# Shaping a nanobody against a C_GCAxxG_C_C family protein

The target is a C_GCAxxG_C_C family protein from Oscillospiraceae: MNRYEEKARAYFLSGYNCAQAVFLAFAEESGLDKNITLKIASSFGGGMGRLKEVCGALSGGFMAMGLLQGYYDAEDKDAKAAHYDSVHDVGEAFRAEYKTLLCRELLPGQTDEFKRPCIDYVGCAARLVSEKLNLN

The starting nanobody, numbered sequentially along its chain: QVKLEESGGGLVQAGGSLRLSCAASGRTSSIGQMGWFRQTPGKERELVAAINILGGITHYADSVKGRFTISRDNAKSTVYLQMNSLKPEDTAVYYCAAAEKDPRKTYWGPGTQVTVSS

Predicted structure:
């Protein structure tokens, strides 16, 4: 198991939400303040604040991809396209493994007792991002 | 409104196998996940395996990966836990559970004892 997957799983088990756990695992090497990292990611747990939309683990992974290799020049169309291709590839790899990106389909019951399966999604998102970014 | 009943527990020697069954009855159309939990005296229940009813996505505790397999029979509202290569530390009361999508409620079976002798 690569070190980003291990860290993301450990952060999730310590009590961070799935988006925080994945984002922090990558962001801690970036120099970004830990509290800022956690605050930014906090809204994306529960599939975007319990809307049960995009899986928070995947959202946290996308935030990490943006932080580490994202584009920022509003006029650089090639950088935008390349970044979206990378994000798209990770999202499709996640969908290939779990058939969906949506929290409500990944955790259809979502009771406290059944939330533990989210650790698998946290691990998968972290692994896919680390592989796409050629990290570890 | 959902009733769960386990069967298939018992005594088995280390290295052996058991297959647990859980039959769900009542208003099962709202169930989104089913799974197996286990509990030893003095400890909290822990998730062993879970399966999403739609799509069949499965999840396992690390301690049972590669040894236990959860599956379901869509026609009979039944889930199974195939437990192979059993160890004494797998000794516990095993509970079937089902999670309702809306409202968010977990239903529990009465439990079945699994004892693995060394």
């Amino acid at each position: 198991m690569n070190r980003y997957e291990e860290k993301a799983r450990a952060y999730f088990l310590s009590g961070y939400n799935c988006a925080q756990a994945v984002f922090l695992a990558f962001a801690e090497e970036s120099g970004l303040d830990k509290n800022i990292t956690l605050k930014i990611a906090s809204s994306f747990g529960g599939g975007m604040g319990r809307l049960k939309e995009v899986c928070g683990a995947l959202s946290g992974g996308f935030m990490a991809m943006g932080l580490l290799q994202g584009y920022y020049d509003a006029e650089d169309k090639d950088a935008k396209a390349a970044h979206y291709d990378s994000v798209h590839d990770v999202g499709e790899a996640f969908r290939a493994e779990y058939k969906t990106l949506l929290c409500r389909e990944l955790l259809p019951g979502q009771t406290d007792e059944f939330k533990r399966p989210c650790i698998d999604y946290v691990g998968c998102a972290a692994r896919l991002v680390s592989e796409k970014l050629n990290l570890n | 409104q959902v009733k769960l009943e386990e069967s298939g527990g018992g005594l088995v020697q280390a290295g052996g196998s058991l297959r647990l069954s859980c039959a769900a009855s009542g208003r099962t159309s709202s169930i989104g996940q089913m799974g197996w939990f286990r509990q030893t005296p003095g400890k909290e229940r822990e998730l062993v395996a879970a399966i999403n009813i739609l799509g069949g996505i499965t999840h396992y505790a690390d301690s049972v990966k590669g040894r236990f397999t959860i599956s379901r029979d869509n026609a009979k509202s039944t889930v199974y836990l195939q437990m192979n290569s059993l160890k004494p530390e797998d000794t516990a009361v095993y509970y079937c559970a089902a999670a309702e999508k809306d409202p968010r409620k977990t239903y529990w079976g009465p439990g079945t004892q699994v004892t693995v002798s060394s």

All structures and effects of sequence changes here are computed predictions, not measurements.

## CDR1 and CDR3

Problem: The starting nanobody, our first template, has no reliable placement on the target. Would p.Gln33Asn + p.Ala99Gly + p.Lys101Leu in this binder be an upgrade?

Solution: No, a predicted downgrade. The mutant cannot be placed reliably either, so no contacts explain the result.

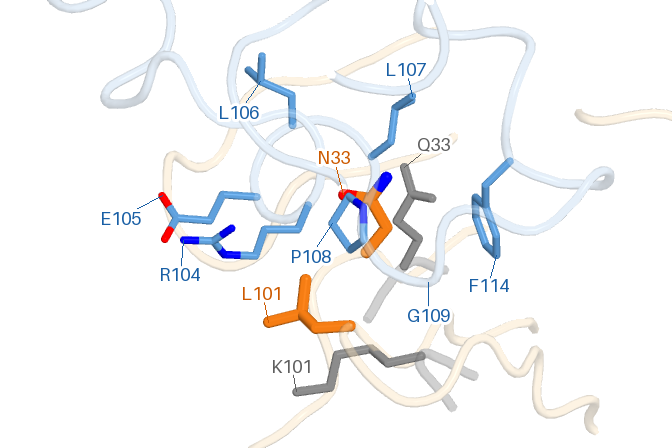
Binder changes p.Gln33Asn + p.Lys101Leu with target Pro108, Gly109 and Phe114; old side chains are gray, new ones orange and target residues blue. Dashes in these pictures mark polar contacts in a single prediction; the discussion ignores those that don't recur across predictions.

Problem: Does p.Lys101Gln, at a CDR3 position with no established contacts, do anything to binding?

Solution: Yes, it weakens predicted binding. The pose remains uncertain, as does the cause.

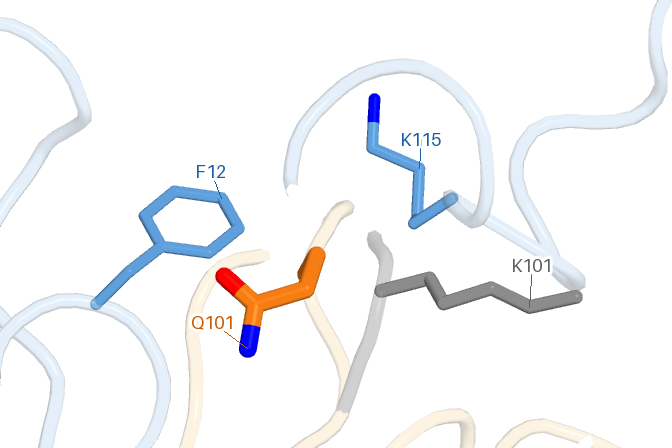
The p.Lys101Gln change with target Phe12 and Lys115, the old binder laid onto the new pose.

Problem: Binder Ala99 also has no established partner. Does the p.Ala99Ser mutant bind less or more avidly than the template?

Solution: Far more avidly, by prediction, and it becomes the template. In a now well-defined pose, Ser99 hydrogen-bonds to the backbone of target Gly109 and rests against target Gly109 and Phe114. Its hydroxyl probably anchors this loop while adding little bulk.

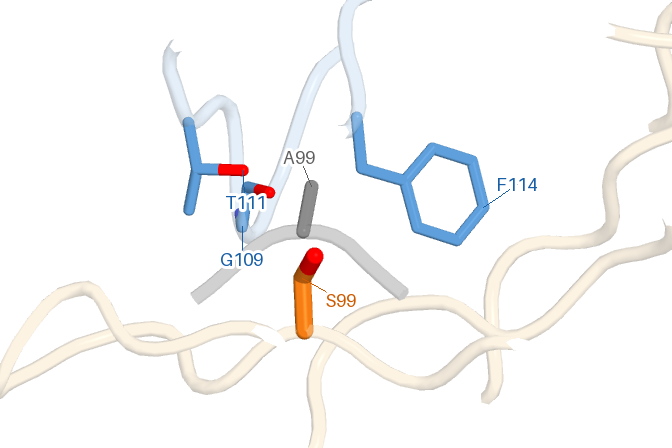
The p.Ala99Ser change with target Gly109, Thr111 and Phe114.

Problem: Binder Met34 grazes target Phe114, binder Ala97 packs against it, and binder Glu100 brushes target Gly109. Does p.Met34Ile + p.Ala97Trp + p.Glu100Leu affect binding?

Solution: It seems to: predicted binding weakens greatly, and the pose becomes uncertain. Tryptophan may crowd target Phe114, though the three changes cannot be separated.

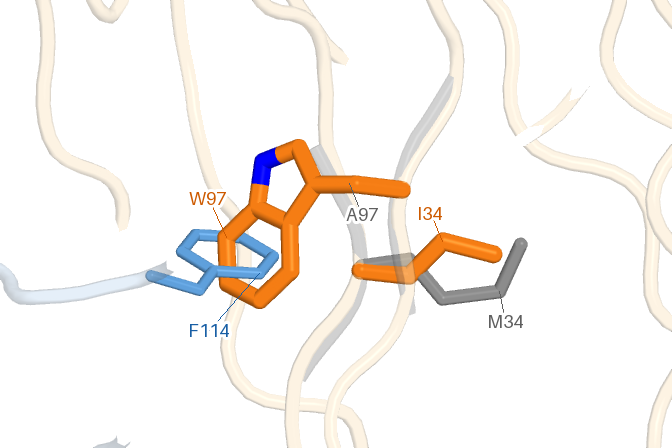
The p.Met34Ile + p.Ala97Trp changes with target Phe114, laid onto the template's pose.

## CDR2 and its neighbours

Problem: Binder Asn52 hydrogen-bonds to target Arg116 and the target Leu106 backbone, and lies against target Pro108. Is p.Asn52Asp bad news for binding?

Solution: Yes, very bad news in the prediction, with no dependable pose left. Aspartate's side chain cannot donate a hydrogen bond to a backbone carbonyl, and burying its charge is probably costly, even near an arginine.

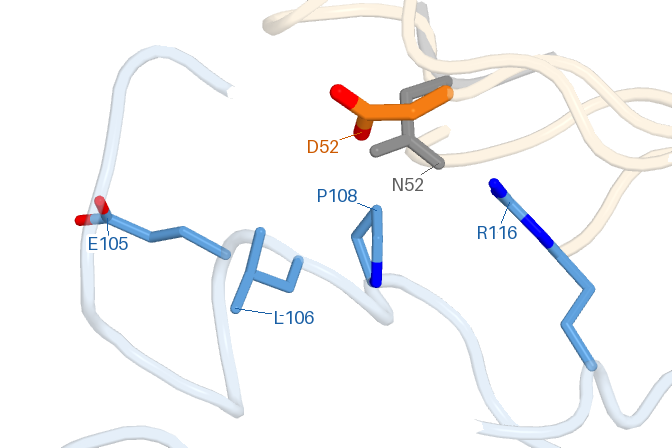
The p.Asn52Asp change with target Leu106, Pro108 and Arg116, laid onto the template's pose.

Problem: In the present template, Lys101 only skims target Gly109. Would you expect p.Lys101Gln to destabilise the complex?

Solution: Yes, the complex is predicted to be less stable. Gln101 hydrogen-bonds to target Lys52 and contacts target Gly109, but binder Gln33, Ala50 and Asn52 lose contacts with target Arg116. These losses may outweigh the gains elsewhere.

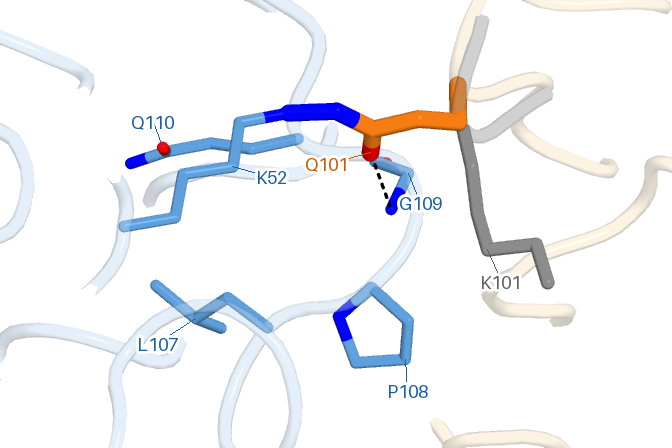
The p.Lys101Gln change with target Lys52 and Gly109, the old binder laid onto the new pose.

Problem: Binder Gly55 makes no lasting target contact. Suppose someone swaps in p.Gly55Leu: is that an upgrade?

Solution: Yes, a predicted upgrade, and the new template. Leu55 lies against target Glu105, probably covering the nonpolar stem of that side chain, which glycine cannot reach. Elsewhere, binder Phe37 and Leu47 gain packing, while some contacts with target Arg116 disappear.

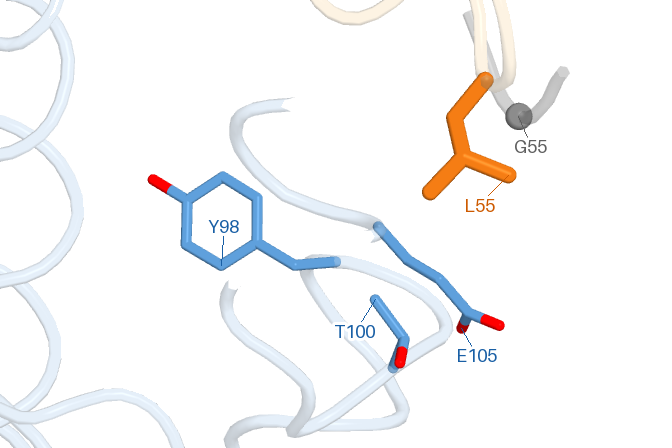
The p.Gly55Leu change with target Tyr98, Thr100 and Glu105.

Problem: Binder Asn52 now hydrogen-bonds to the target backbone at Glu105 and Leu106 and touches target Pro108. Does the p.Asn52Arg change do anything to binding?

Solution: Yes, it sharply weakens predicted binding and leaves the pose unresolved. Arginine is probably too long and too charged for this site.

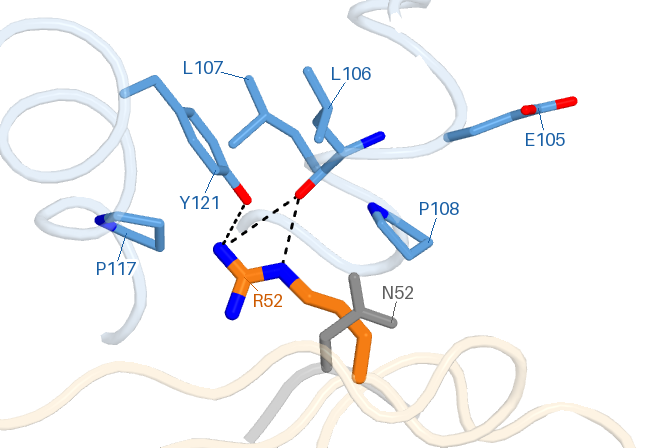
The p.Asn52Arg change with target Glu105, Leu106 and Pro108.

Problem: Binder Leu55 and Ile57 rest on target Glu105 and Tyr98 respectively, while binder Glu100 grazes target Gly109. Does the p.Leu55Val + p.Ile57Phe + p.Glu100Tyr mutant bind less or more avidly?

Solution: Far less avidly, as modelled. Val55 meets target Lys99, Thr100 and Glu105; Phe57 meets target Glu97, Tyr98 and Lys99; Tyr100 finds no steady partner. Binder Leu47 loses its packing and binder Asn52 its bond to target Leu106, suggesting that the changes together shift the binder out of position.

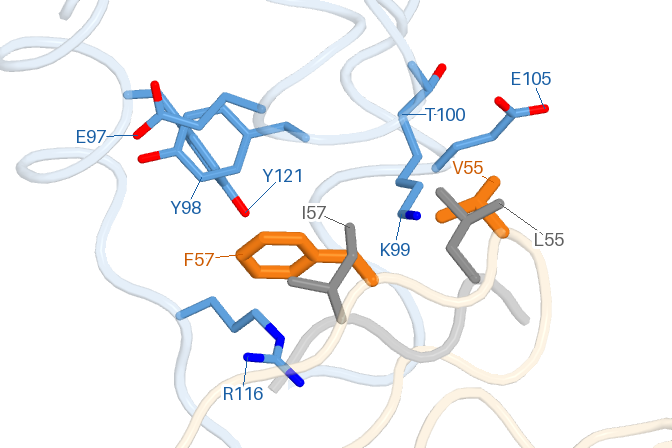
The p.Leu55Val + p.Ile57Phe changes with target Tyr98, Lys99 and Glu105.

Problem: Binder Asn52 holds the target backbone, and binder Ile57 touches target Tyr98. In CDR3, Thr106 hydrogen-bonds to target Thr111 and Glu113 and contacts target Phe114. Does p.Asn52Arg + p.Ile57Tyr + p.Thr106His affect binding?

Solution: It seems to: computed binding falls steeply, and no clear pose emerges. Arginine at position 52 does this alone, so the other changes cannot be judged.

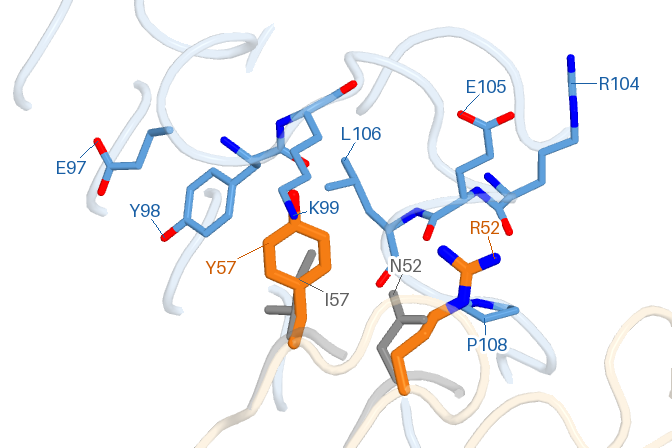
The p.Asn52Arg + p.Ile57Tyr changes with target Tyr98, Glu105 and Leu106, laid onto the template's pose.

## The target loop from Pro108 to Phe114

Problem: Gly32 in CDR1 lightly touches target Pro108 and Gly109. Is p.Gly32Asp bad news for binding?

Solution: Yes, the prediction is much worse, with no trustworthy placement. There may be no room for a charged side chain, or CDR1 may need glycine's backbone flexibility.

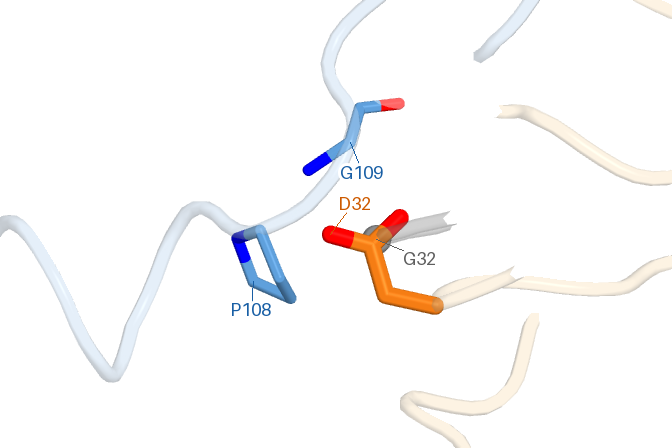
The p.Gly32Asp change with target Pro108 and Gly109.

Problem: Ala50 in CDR2 sits against target Phe114. Would you expect p.Ala50Leu to destabilise the complex?

Solution: No, predicted stability stays about the same, and the template keeps alanine. Leu50 reaches target Phe114 and Pro117, but binder Leu47 loses that proline, and hydrogen bonds to the loop rearrange. The gains and losses apparently cancel.

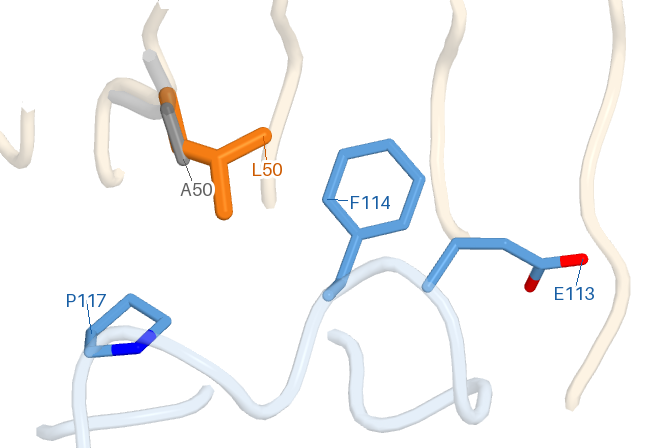
The p.Ala50Leu change with target Glu113, Phe114 and Pro117.

Problem: Glu100 in CDR3 hardly reaches target Gly109. Would swapping in p.Glu100Phe be an upgrade?

Solution: No, the prediction is more of a wash, and the change is not kept. Phe100 only brushes target Gly109 and Thr111, so its ring probably buries little surface. Binder Arg104 gains contact with target Gln110 and escapes the like charge of target Arg50, without evident benefit.

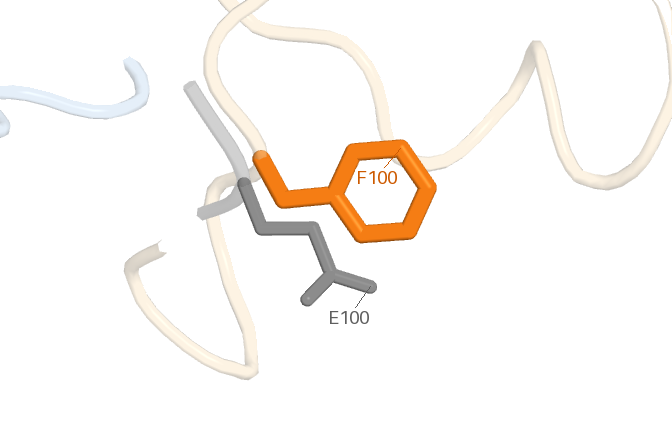
The p.Glu100Phe change, with no target residue close enough to draw.

## CDR2 and the base of CDR3

Problem: Binder Asn52 bonds to the target backbone at Glu105 and Leu106, binder Leu55 covers target Glu105, and binder Lys101 now leans on target Pro108. Does p.Asn52Ile + p.Leu55Met + p.Lys101Gln do anything to binding?

Solution: Yes, it strengthens predicted binding, and this mutant becomes the template. Ile52 packs against target Leu106 and Pro108. Met55 lies along target Thr100 and Glu105, its backbone hydrogen-bonding to target Lys99, while Gln101 touches target Gly109. Binder His59 and Tyr60 gain hydrogen bonds to target Tyr121 and Arg116 respectively. Nonpolar packing plausibly replaces the asparagine's bonds, but no single change can take the credit; p.Lys101Gln alone is unfavourable on earlier templates.

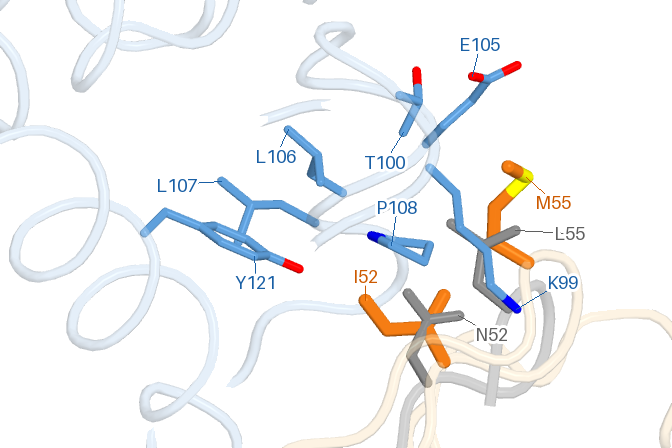
The p.Asn52Ile + p.Leu55Met changes with target Lys99, Glu105, Leu106 and Pro108.

Problem: Binder Ala97 abuts target Phe114. Does the p.Ala97Leu mutant bind less or more avidly than the template?

Solution: Much less avidly, by prediction. Leu97 contacts target Glu113 and Phe114, but binder Thr106 loses its hold on both and on target Thr111. The extra bulk probably wedges the loop away, consistent with the earlier tryptophan-containing mutant.

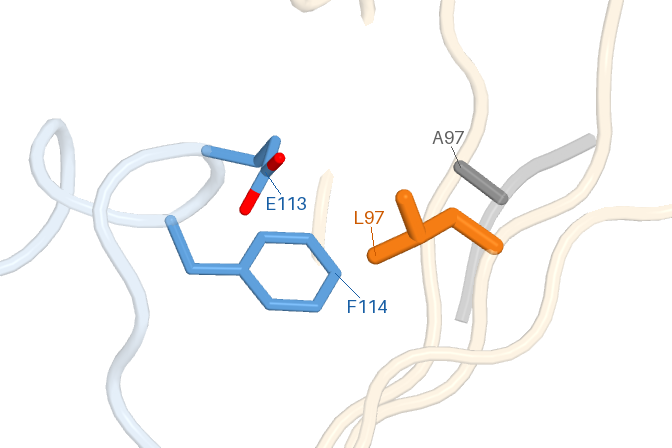
The p.Ala97Leu change with target Glu113 and Phe114.

Problem: Binder Met55 contacts target Lys99, Thr100 and Glu105. Does p.Met55His affect binding?

Solution: It seems to: modelled binding weakens greatly. His55 touches the same residues and hydrogen-bonds to target Glu105, but the backbone bond to target Lys99 goes, as do binder His59's bonds to target Asp120 and Tyr121. A rigid polar ring may seat CDR2 less well than leucine or methionine.

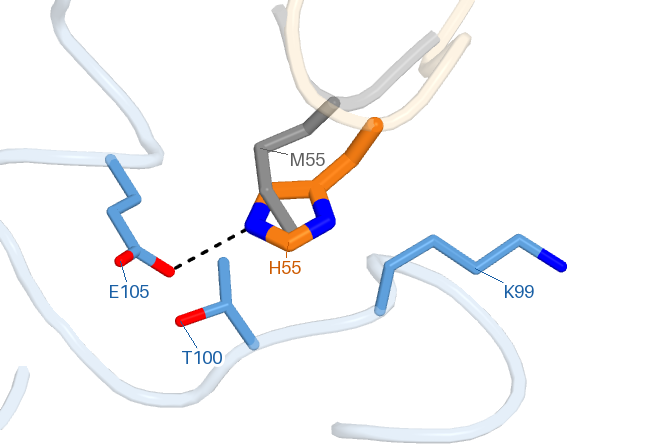
The p.Met55His change with target Lys99, Thr100 and Glu105.

Problem: Binder Ile52 nestles against target Leu106 and Pro108. Is p.Ile52Met bad news for binding?

Solution: Yes, predicted binding is far weaker. Met52 keeps both partners and reaches target Arg116, which loses its bond to the backbone of binder Tyr60. Compact shape seems to matter here, beyond nonpolar character.

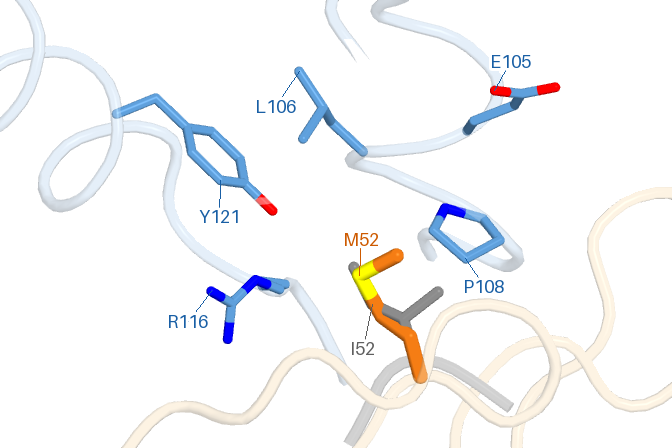
The p.Ile52Met change with target Leu106, Pro108 and Arg116.

Problem: Binder Ser99 hydrogen-bonds to the target Gly109 backbone and touches target Phe114. Would you expect p.Ser99Thr to destabilise the complex?

Solution: Yes, severe destabilisation is predicted, and the pose is no longer defined. Threonine keeps the hydroxyl, so its added methyl group probably does not fit.

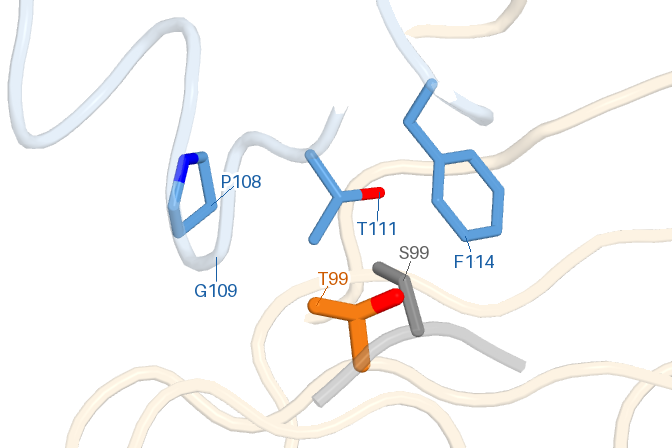
The p.Ser99Thr change with target Pro108, Gly109, Thr111 and Phe114.

## The whole interface

The best design carries p.Asn52Ile + p.Gly55Met + p.Ala99Ser + p.Lys101Gln and is predicted to bind far better than the starting nanobody.

Its sequence: QVKLEESGGGLVQAGGSLRLSCAASGRTSSIGQMGWFRQTPGKERELVAAIIILMGITHYADSVKGRFTISRDNAKSTVYLQMNSLKPEDTAVYYCAASEQDPRKTYWGPGTQVTVSS

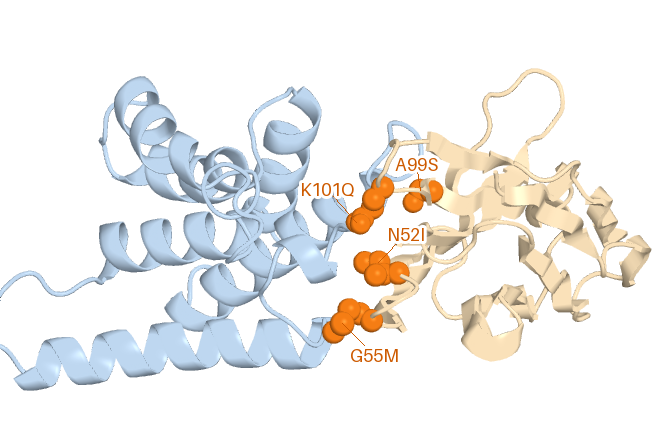
The final complex, with the target pale blue, the binder pale orange and side chains that differ from the start as orange spheres.

The predictions favour a binder that surrounds target Phe114, using its own Gln33, Phe37, Ala50, Ala97, Ser99 and Thr106. Small side chains suit the base of CDR3: alanine at 97, and serine at 99 to bond with the target Gly109 backbone.

In CDR2, they favour a compact, uncharged residue at 52, such as isoleucine against target Leu106 and Pro108, and a flexible nonpolar one at 55 over target Glu105. Binder His59 adds hydrogen bonds to target Asp120 and Tyr121, and binder Asp62 forms a salt bridge with target Arg116, though neither position is varied here.

Leucine at binder position 50 and phenylalanine at 100 are tolerated without predicted gain. The predictions argue against aspartate at 32, charged or long side chains at 52, histidine at 55, and added bulk at 97 or 99.